Minibinder variants against a YolD-like family protein

The target was a YolD-like family protein from Priestia.

Target sequence: MKKWRPFATMPEQYIGLKEMINKQSEVAQPVLTEEQMEQMNFTLIEALHTNKQVYLTYYKRGQCITETGCIQFVDSLGELFVFIDDVFELKNKMRLSELIDVRFV

Starting binder sequence: MSEEDVRRLMEEARRDAEEILSNSPREIARKVAMIRRHLSLILSYIERTGSEELDELLFPLYIKAKRMYRAGMARN

Modelled complex:
Amino acid sequence: MKKWRPFATMPEQYIGLKEMINKQSEVAQPVLTEEQMEQMNFTLIEALHTNKQVYLTYYKRGQCITETGCIQFVDSLGELFVFIDDVFELKNKMRLSELIDVRFV
Amino acid sequence: MSEEDVRRLMEEARRDAEEILSNSPREIARKVAMIRRHLSLILSYIERTGSEELDELLFPLYIKAKRMYRAGMARN
């Protein structure tokens, strides 16, 4: 039910023709190794099952952003997960491709 | 709920977030609850309508509001 952000948030990360504008303070999205992605997946699943807080770093709008919260849902086949922030407790539907790092608080 | 209502809720949330550092700890809790309500309504509207414009406006507000909250809590 609440698994998807509006379609508009997905295209901004992946405008595949490099139409991202690197002109102000934007940075390129970090590229992760397969090992890093695999480790993140294990940590994400553990966070989901333990309901412990994590530091989540993700890429959006040309920036890497780190936030604190919990993981509510993970759909590896759909490459999506739901993050609940610790301040407003709002559900953030994100793509695994946006994820840069996850680690326990 | 109209788009005009949503834009008004965004402005109210923005003002509340910007005022967090001027508040006592008790007032910060109340402002956070109000901001949460407003953000929840805004997100619901965006999800239902698919509005790209409102989503792009909301994200920086959401991040700023969390940063202001954390700064207010650290100071107190």

None of these binders was made or assayed, and every structure and effect on binding is a prediction.

Round 1 tried K66M in the binder's third helix, where the lysine formed a salt bridge with target E67 and lay against D85, V87 and F88. The result was a large predicted loss. The variant could not be placed reliably on the target, which suggests that this particular design relied on the charge pair to settle its position.

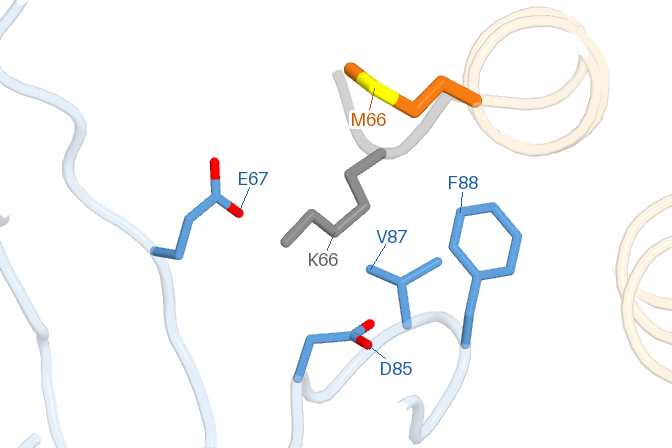
K66M laid onto the earlier design's pose, with the old side chain in gray, the new one in orange and target E67, D85, V87 and F88 in blue. Each close-up shows one of several predicted models, with close polar atoms joined by dashes; the text counts only contacts that most of the models share.

In round 2, P25E replaced a second-helix proline that had no lasting contact with the target. A predicted loss followed. The glutamate found no partner either, and binder D55 and E56 lost contacts with target R61. The effect was probably indirect, perhaps through the way proline shaped the start of its helix.

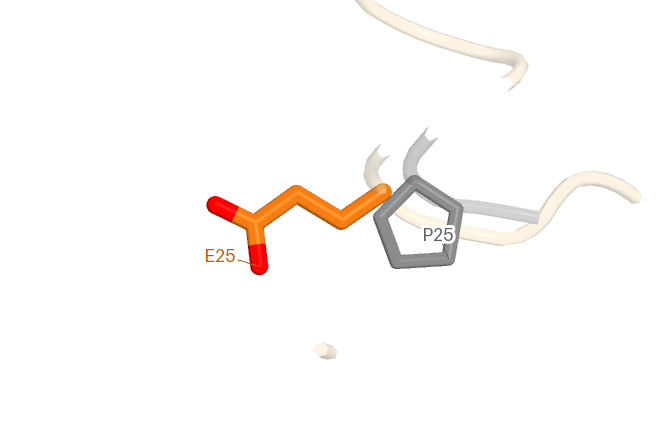
P25E, with no target residue near enough to draw.

Round 3 made D55A in the third helix, where the aspartate's backbone hydrogen-bonded to target R61. Predicted binding was essentially unchanged. The alanine made no stable contact, but binder E56 traded its packing against R61 for a salt bridge, and binder P60 met the same arginine, which may have compensated.

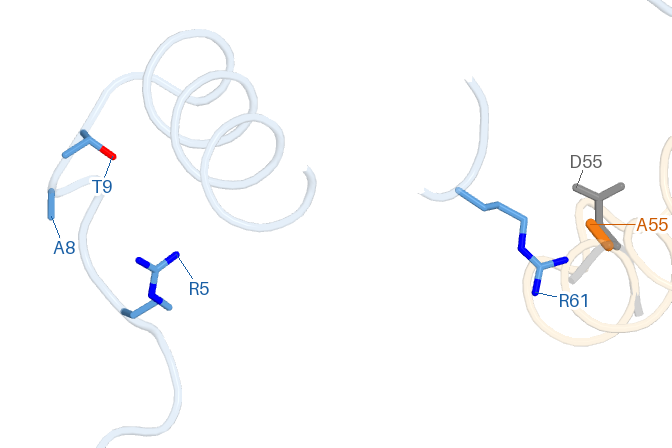
D55A with target R5, A8, T9 and R61.

The edit in round 4, E52L, changed a third-helix glutamate with no consistent target partner. It brought neither a predicted gain nor a loss. The leucine also stayed unengaged, and although binder D55 and E56 lost contacts with target R61, those seemed to matter little.

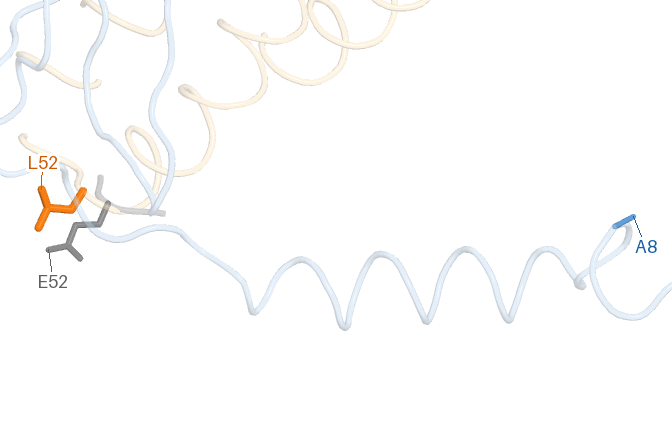
E52L with target A8.

Round 5 tried Y69W at a third-helix tyrosine that rested on target V87. This gave a predicted loss. Tryptophan still met V87, while at target R61 binder E56 gained a salt bridge and binder D55 lost its hydrogen bond. These contacts did not clearly explain the result.

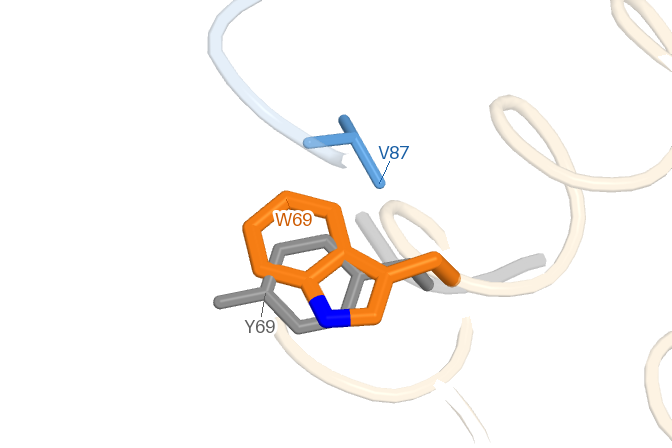
Y69W with target V87.

In round 6, I35L altered a second-helix isoleucine that touched target F88. The prediction stayed about level. Leucine reached the same ring and probably offered an equivalent nonpolar surface, though binder D55 again lost its bond to target R61.

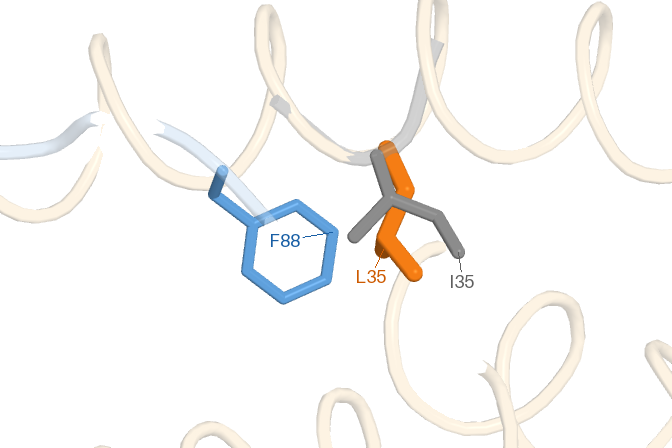
I35L with target F88.

Round 7 introduced R36P in the second helix, where the arginine lay against target F88 and hydrogen-bonded to its backbone. The predicted loss was large, and no dependable bound arrangement emerged. Proline cannot donate that bond and tends to break a helix from within, so both effects may have contributed.

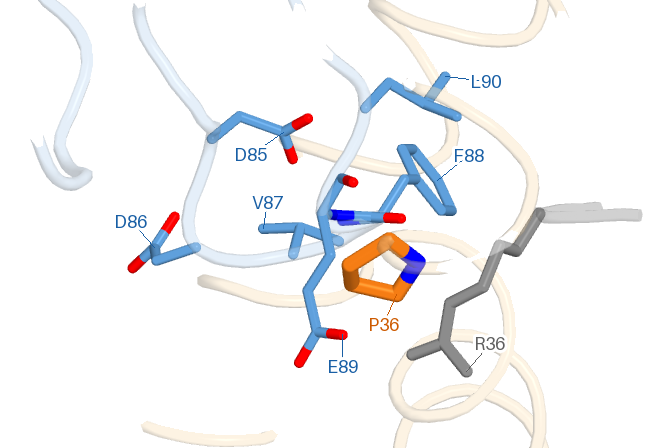
R36P laid onto the earlier design's pose, with target residues D85 through L90.

Round 8 made R36L, replacing the same arginine beside target F88. It too produced a large predicted loss, with the binder's placement left uncertain. Because leucine suits a helix, the two variants together pointed to the arginine's reach and polar tip as the missing features.

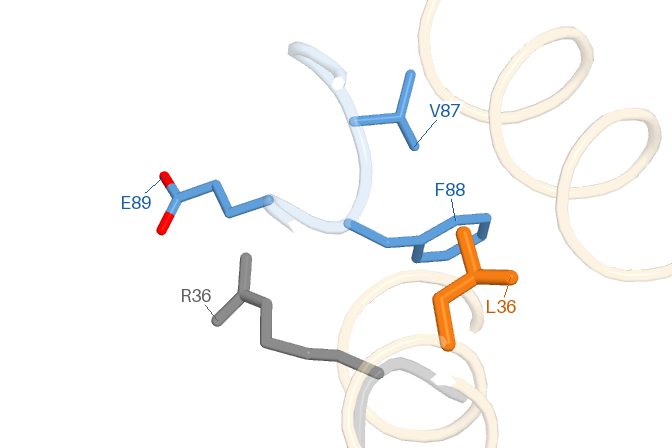
R36L laid onto the earlier design's pose, with target V87, F88 and E89.

In round 9, S40R lengthened a second-helix serine that only grazed target L90. There was no appreciable predicted change, so the starting sequence remained the best design so far. The arginine lay against L90 and binder D55 lost its bond to target R61. Extra contact from so flexible a side chain apparently added little.

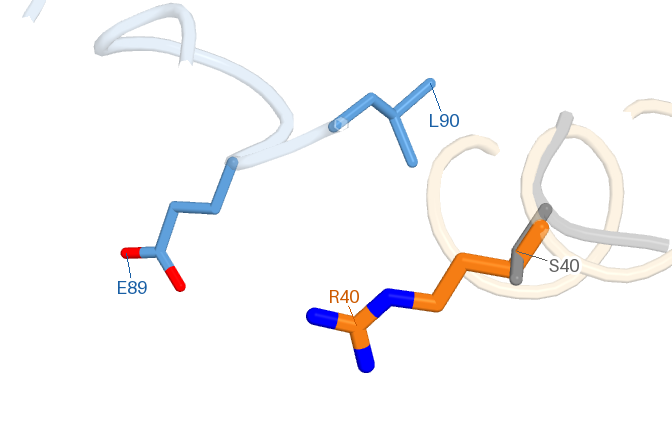
S40R with target E89 and L90.

Round 10 tried L43Q, one turn further along, where the leucine sat against target L90. This was a predicted gain and was carried forward. Glutamine kept the L90 contact and hydrogen-bonded to the backbone of target K91, so its amide probably suited the exposed polar groups of that strand. The binder also shifted. Its R36 moved its hydrogen bond from the backbone of target F88 to that of V87 and reached E89, and its Y62 bonded to target E67. Binder L39 left target L90, and binder D55 released target R61.

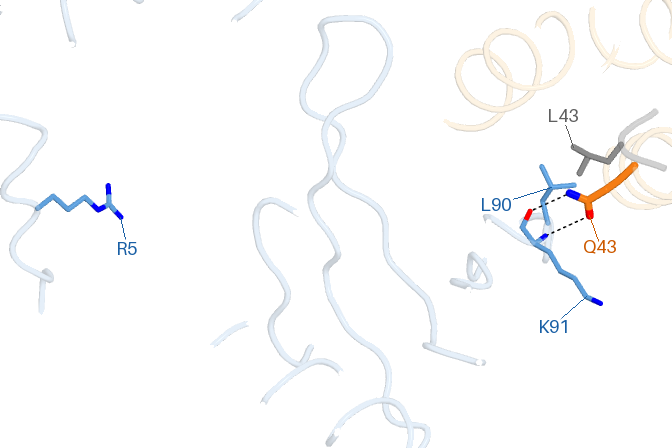
L43Q with target R5, L90 and K91.

Round 11 added A65V to the L43Q design, at a third-helix alanine in contact with target F88. The outcome was a predicted loss. Valine and binder Y69 both touched F88, and binder K66 and R70 gained salt bridges to target E67, but binder Y62 lost hold of both target residues. Valine branches close to the backbone, which may have fitted poorly in this helix.

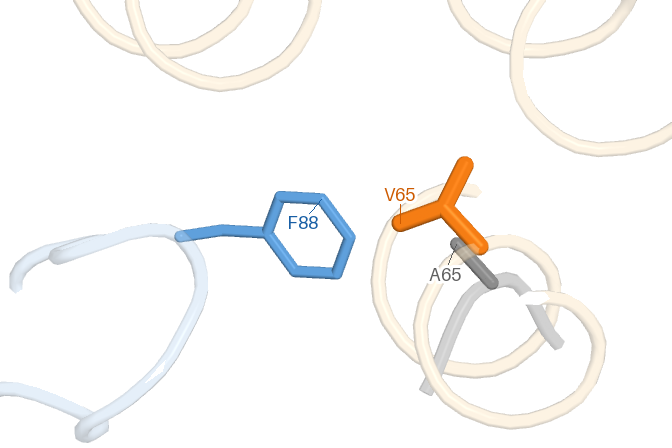
A65V with target F88.

In round 12, Q43N shortened the glutamine that touched target L90 and bonded to the K91 backbone. Against the best design so far, it registered a predicted loss. Asparagine kept the L90 contact without the hydrogen bond, while binder K66 gained a salt bridge to target E67. The shorter amide probably matched the strand less well.

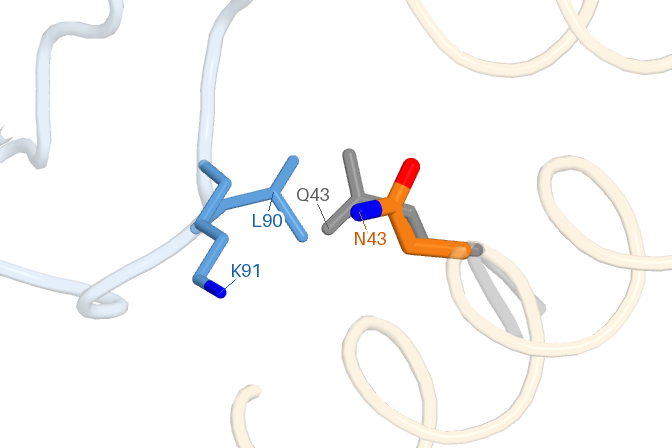
Q43N with target L90 and K91.

Round 13 made Y62L in the third helix, where the tyrosine hydrogen-bonded to target E67 and nestled among E67, D85, F88 and L90. A predicted loss resulted. Leucine merely brushed target L90 and N92, binder Q43 came off L90, and binder R36 returned its bond to the target's F88 backbone. The site seemed to need the ring's breadth, its hydroxyl, or both.

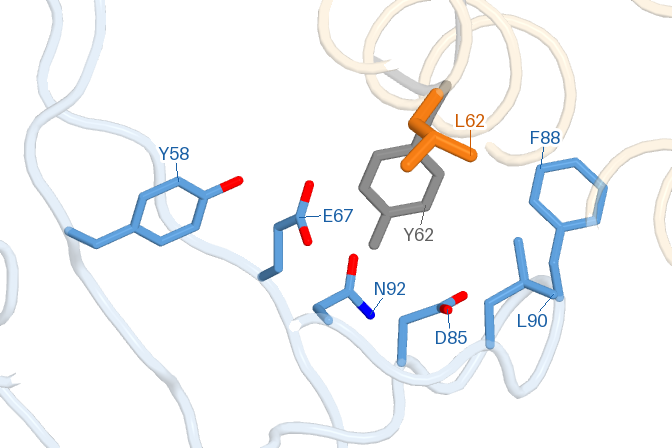
Y62L with target Y58, E67, D85, F88, L90 and N92.

The edit in round 14 was I20M, at a first-helix isoleucine with no stable target contact. It yielded a predicted gain and joined L43Q in the best design so far. Methionine only just reached target F88. Elsewhere, binder R36 gained a salt bridge to target E89, binder P60 met target R61, and binder K66 moved a salt bridge from target D86 to E67. The benefit may have come largely from adjusting how the binder's helices sat together.

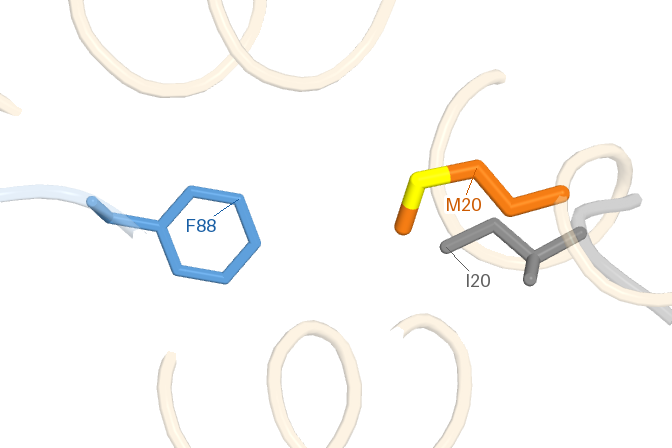
I20M with target F88.

Round 15 repeated Q43N with M20 present, the glutamine still touching target L90 and bonding to the K91 backbone. Again there was a predicted loss. This time asparagine kept both contacts, but binder V32 left target V87 and binder K66 lost its salt bridge to target D85. The bond alone was evidently not enough, and glutamine's length may have let it form without disturbing other contacts.

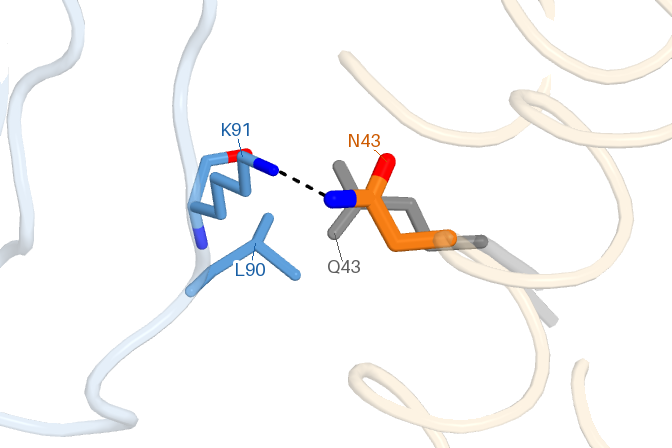
Q43N with target L90 and K91.

In round 16, F59Y added a hydroxyl to a third-helix ring that lay among target Y58, K60, R61 and I65. Predicted binding held about steady. Tyrosine hydrogen-bonded to Y58 but gave up I65, and binder K66 came off target V87, so the changes plausibly cancelled.

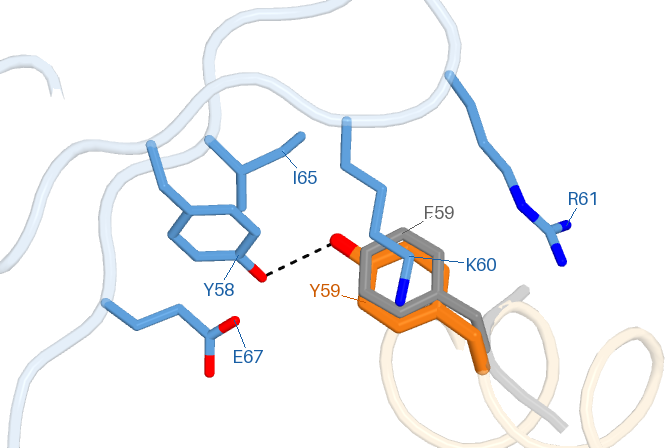
F59Y with target Y58, K60, R61, I65 and E67.

Round 17 tried A65L at the alanine facing target F88. The edit was neutral in the prediction. Leucine and binder Y69 contacted F88 as binder Y62 withdrew from it, and binder L39 regained target L90. There appeared to be room for a larger residue, but no advantage to it.

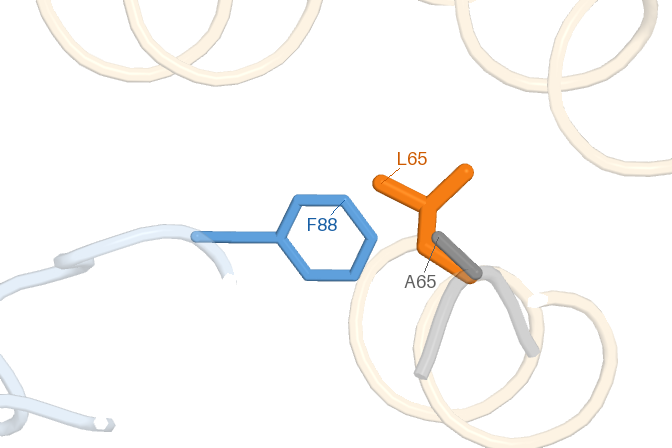
A65L with target F88.

Round 18 made A65M at that same alanine beside target F88. No clear predicted gain or loss appeared, and alanine stayed. Methionine touched F88 and binder L39 reached target L90, while binder P60 left target R61. Together with the leucine result, this suggested that valine's drawback was shape more than size, although valine was tried only before I20M.

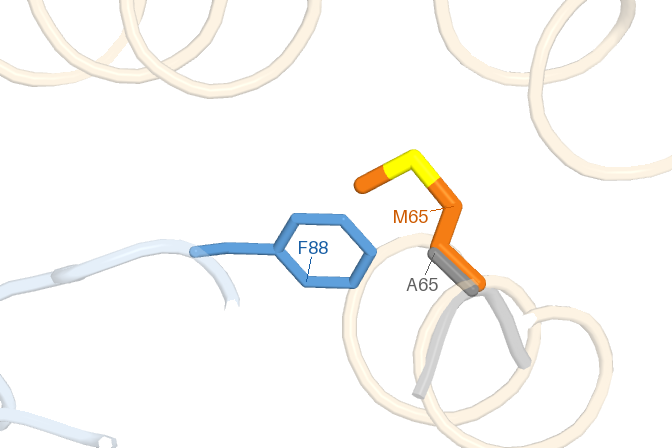
A65M with target F88.

Round 19 returned to K66M, now alongside M20 and Q43. Here the lysine formed salt bridges with target E67 and D85 and lay against V87 and F88. The edit gave a predicted gain and was kept. Methionine covered D85, V87 and F88, binder Y62 added a hydrogen bond to target D85, and binder R70 bonded to the backbone of target T66. In contrast to round 1, the contacts that came with the earlier edits may have held the binder well enough for nonpolar packing to replace the charge.

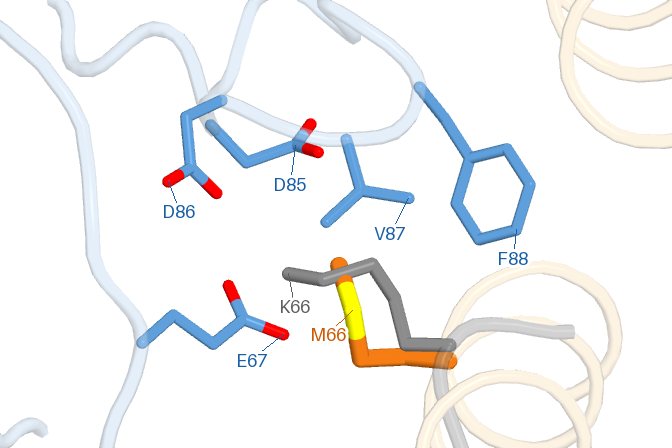
K66M with target E67, D85, D86, V87 and F88.

The best design overall combined I20M, L43Q and K66M, for a large predicted gain over the start and a confidently modelled interface.

Final binder sequence: MSEEDVRRLMEEARRDAEEMLSNSPREIARKVAMIRRHLSLIQSYIERTGSEELDELLFPLYIKAMRMYRAGMARN

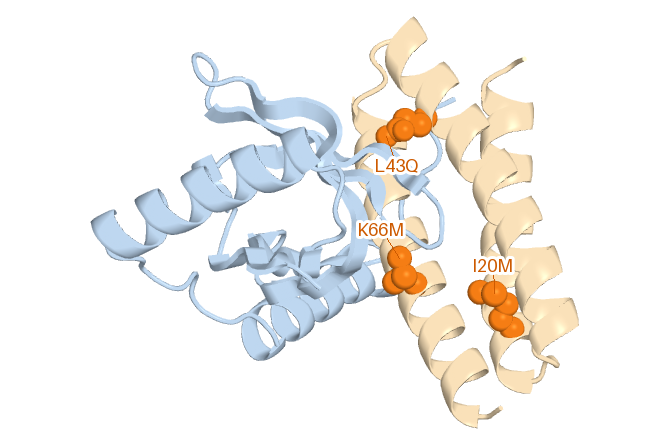
The whole final complex, with the target in pale blue, the binder in pale orange and the side chains changed by I20M, L43Q and K66M as orange spheres.

The predictions favored a binder that surrounded the target's loop residues V87 and F88 with nonpolar surface, supplied by binder V32, I35, L39, A65, M66 and Y69. Around that patch they favored long polar side chains able to reach the target's backbone: arginine at binder position 36, bonding to V87 and pairing with E89, and glutamine at 43, bonding to K91. Tyrosine at 62 linked target E67 and D85 with F88 and L90, while either phenylalanine or tyrosine served at 59, against target Y58, K60 and R61. Methionine was preferred at 20, on the fringe of the interface, and at 66 only in the design that already carried M20 and Q43.

The predictions argued against proline or leucine at binder position 36, asparagine at 43, leucine at 62, valine at 65, tryptophan at 69 and glutamate in place of P25. They were indifferent to the edits tried at 35, 40, 52 and 55, and to leucine or methionine at 65, so added contact alone was no assurance of a predicted gain.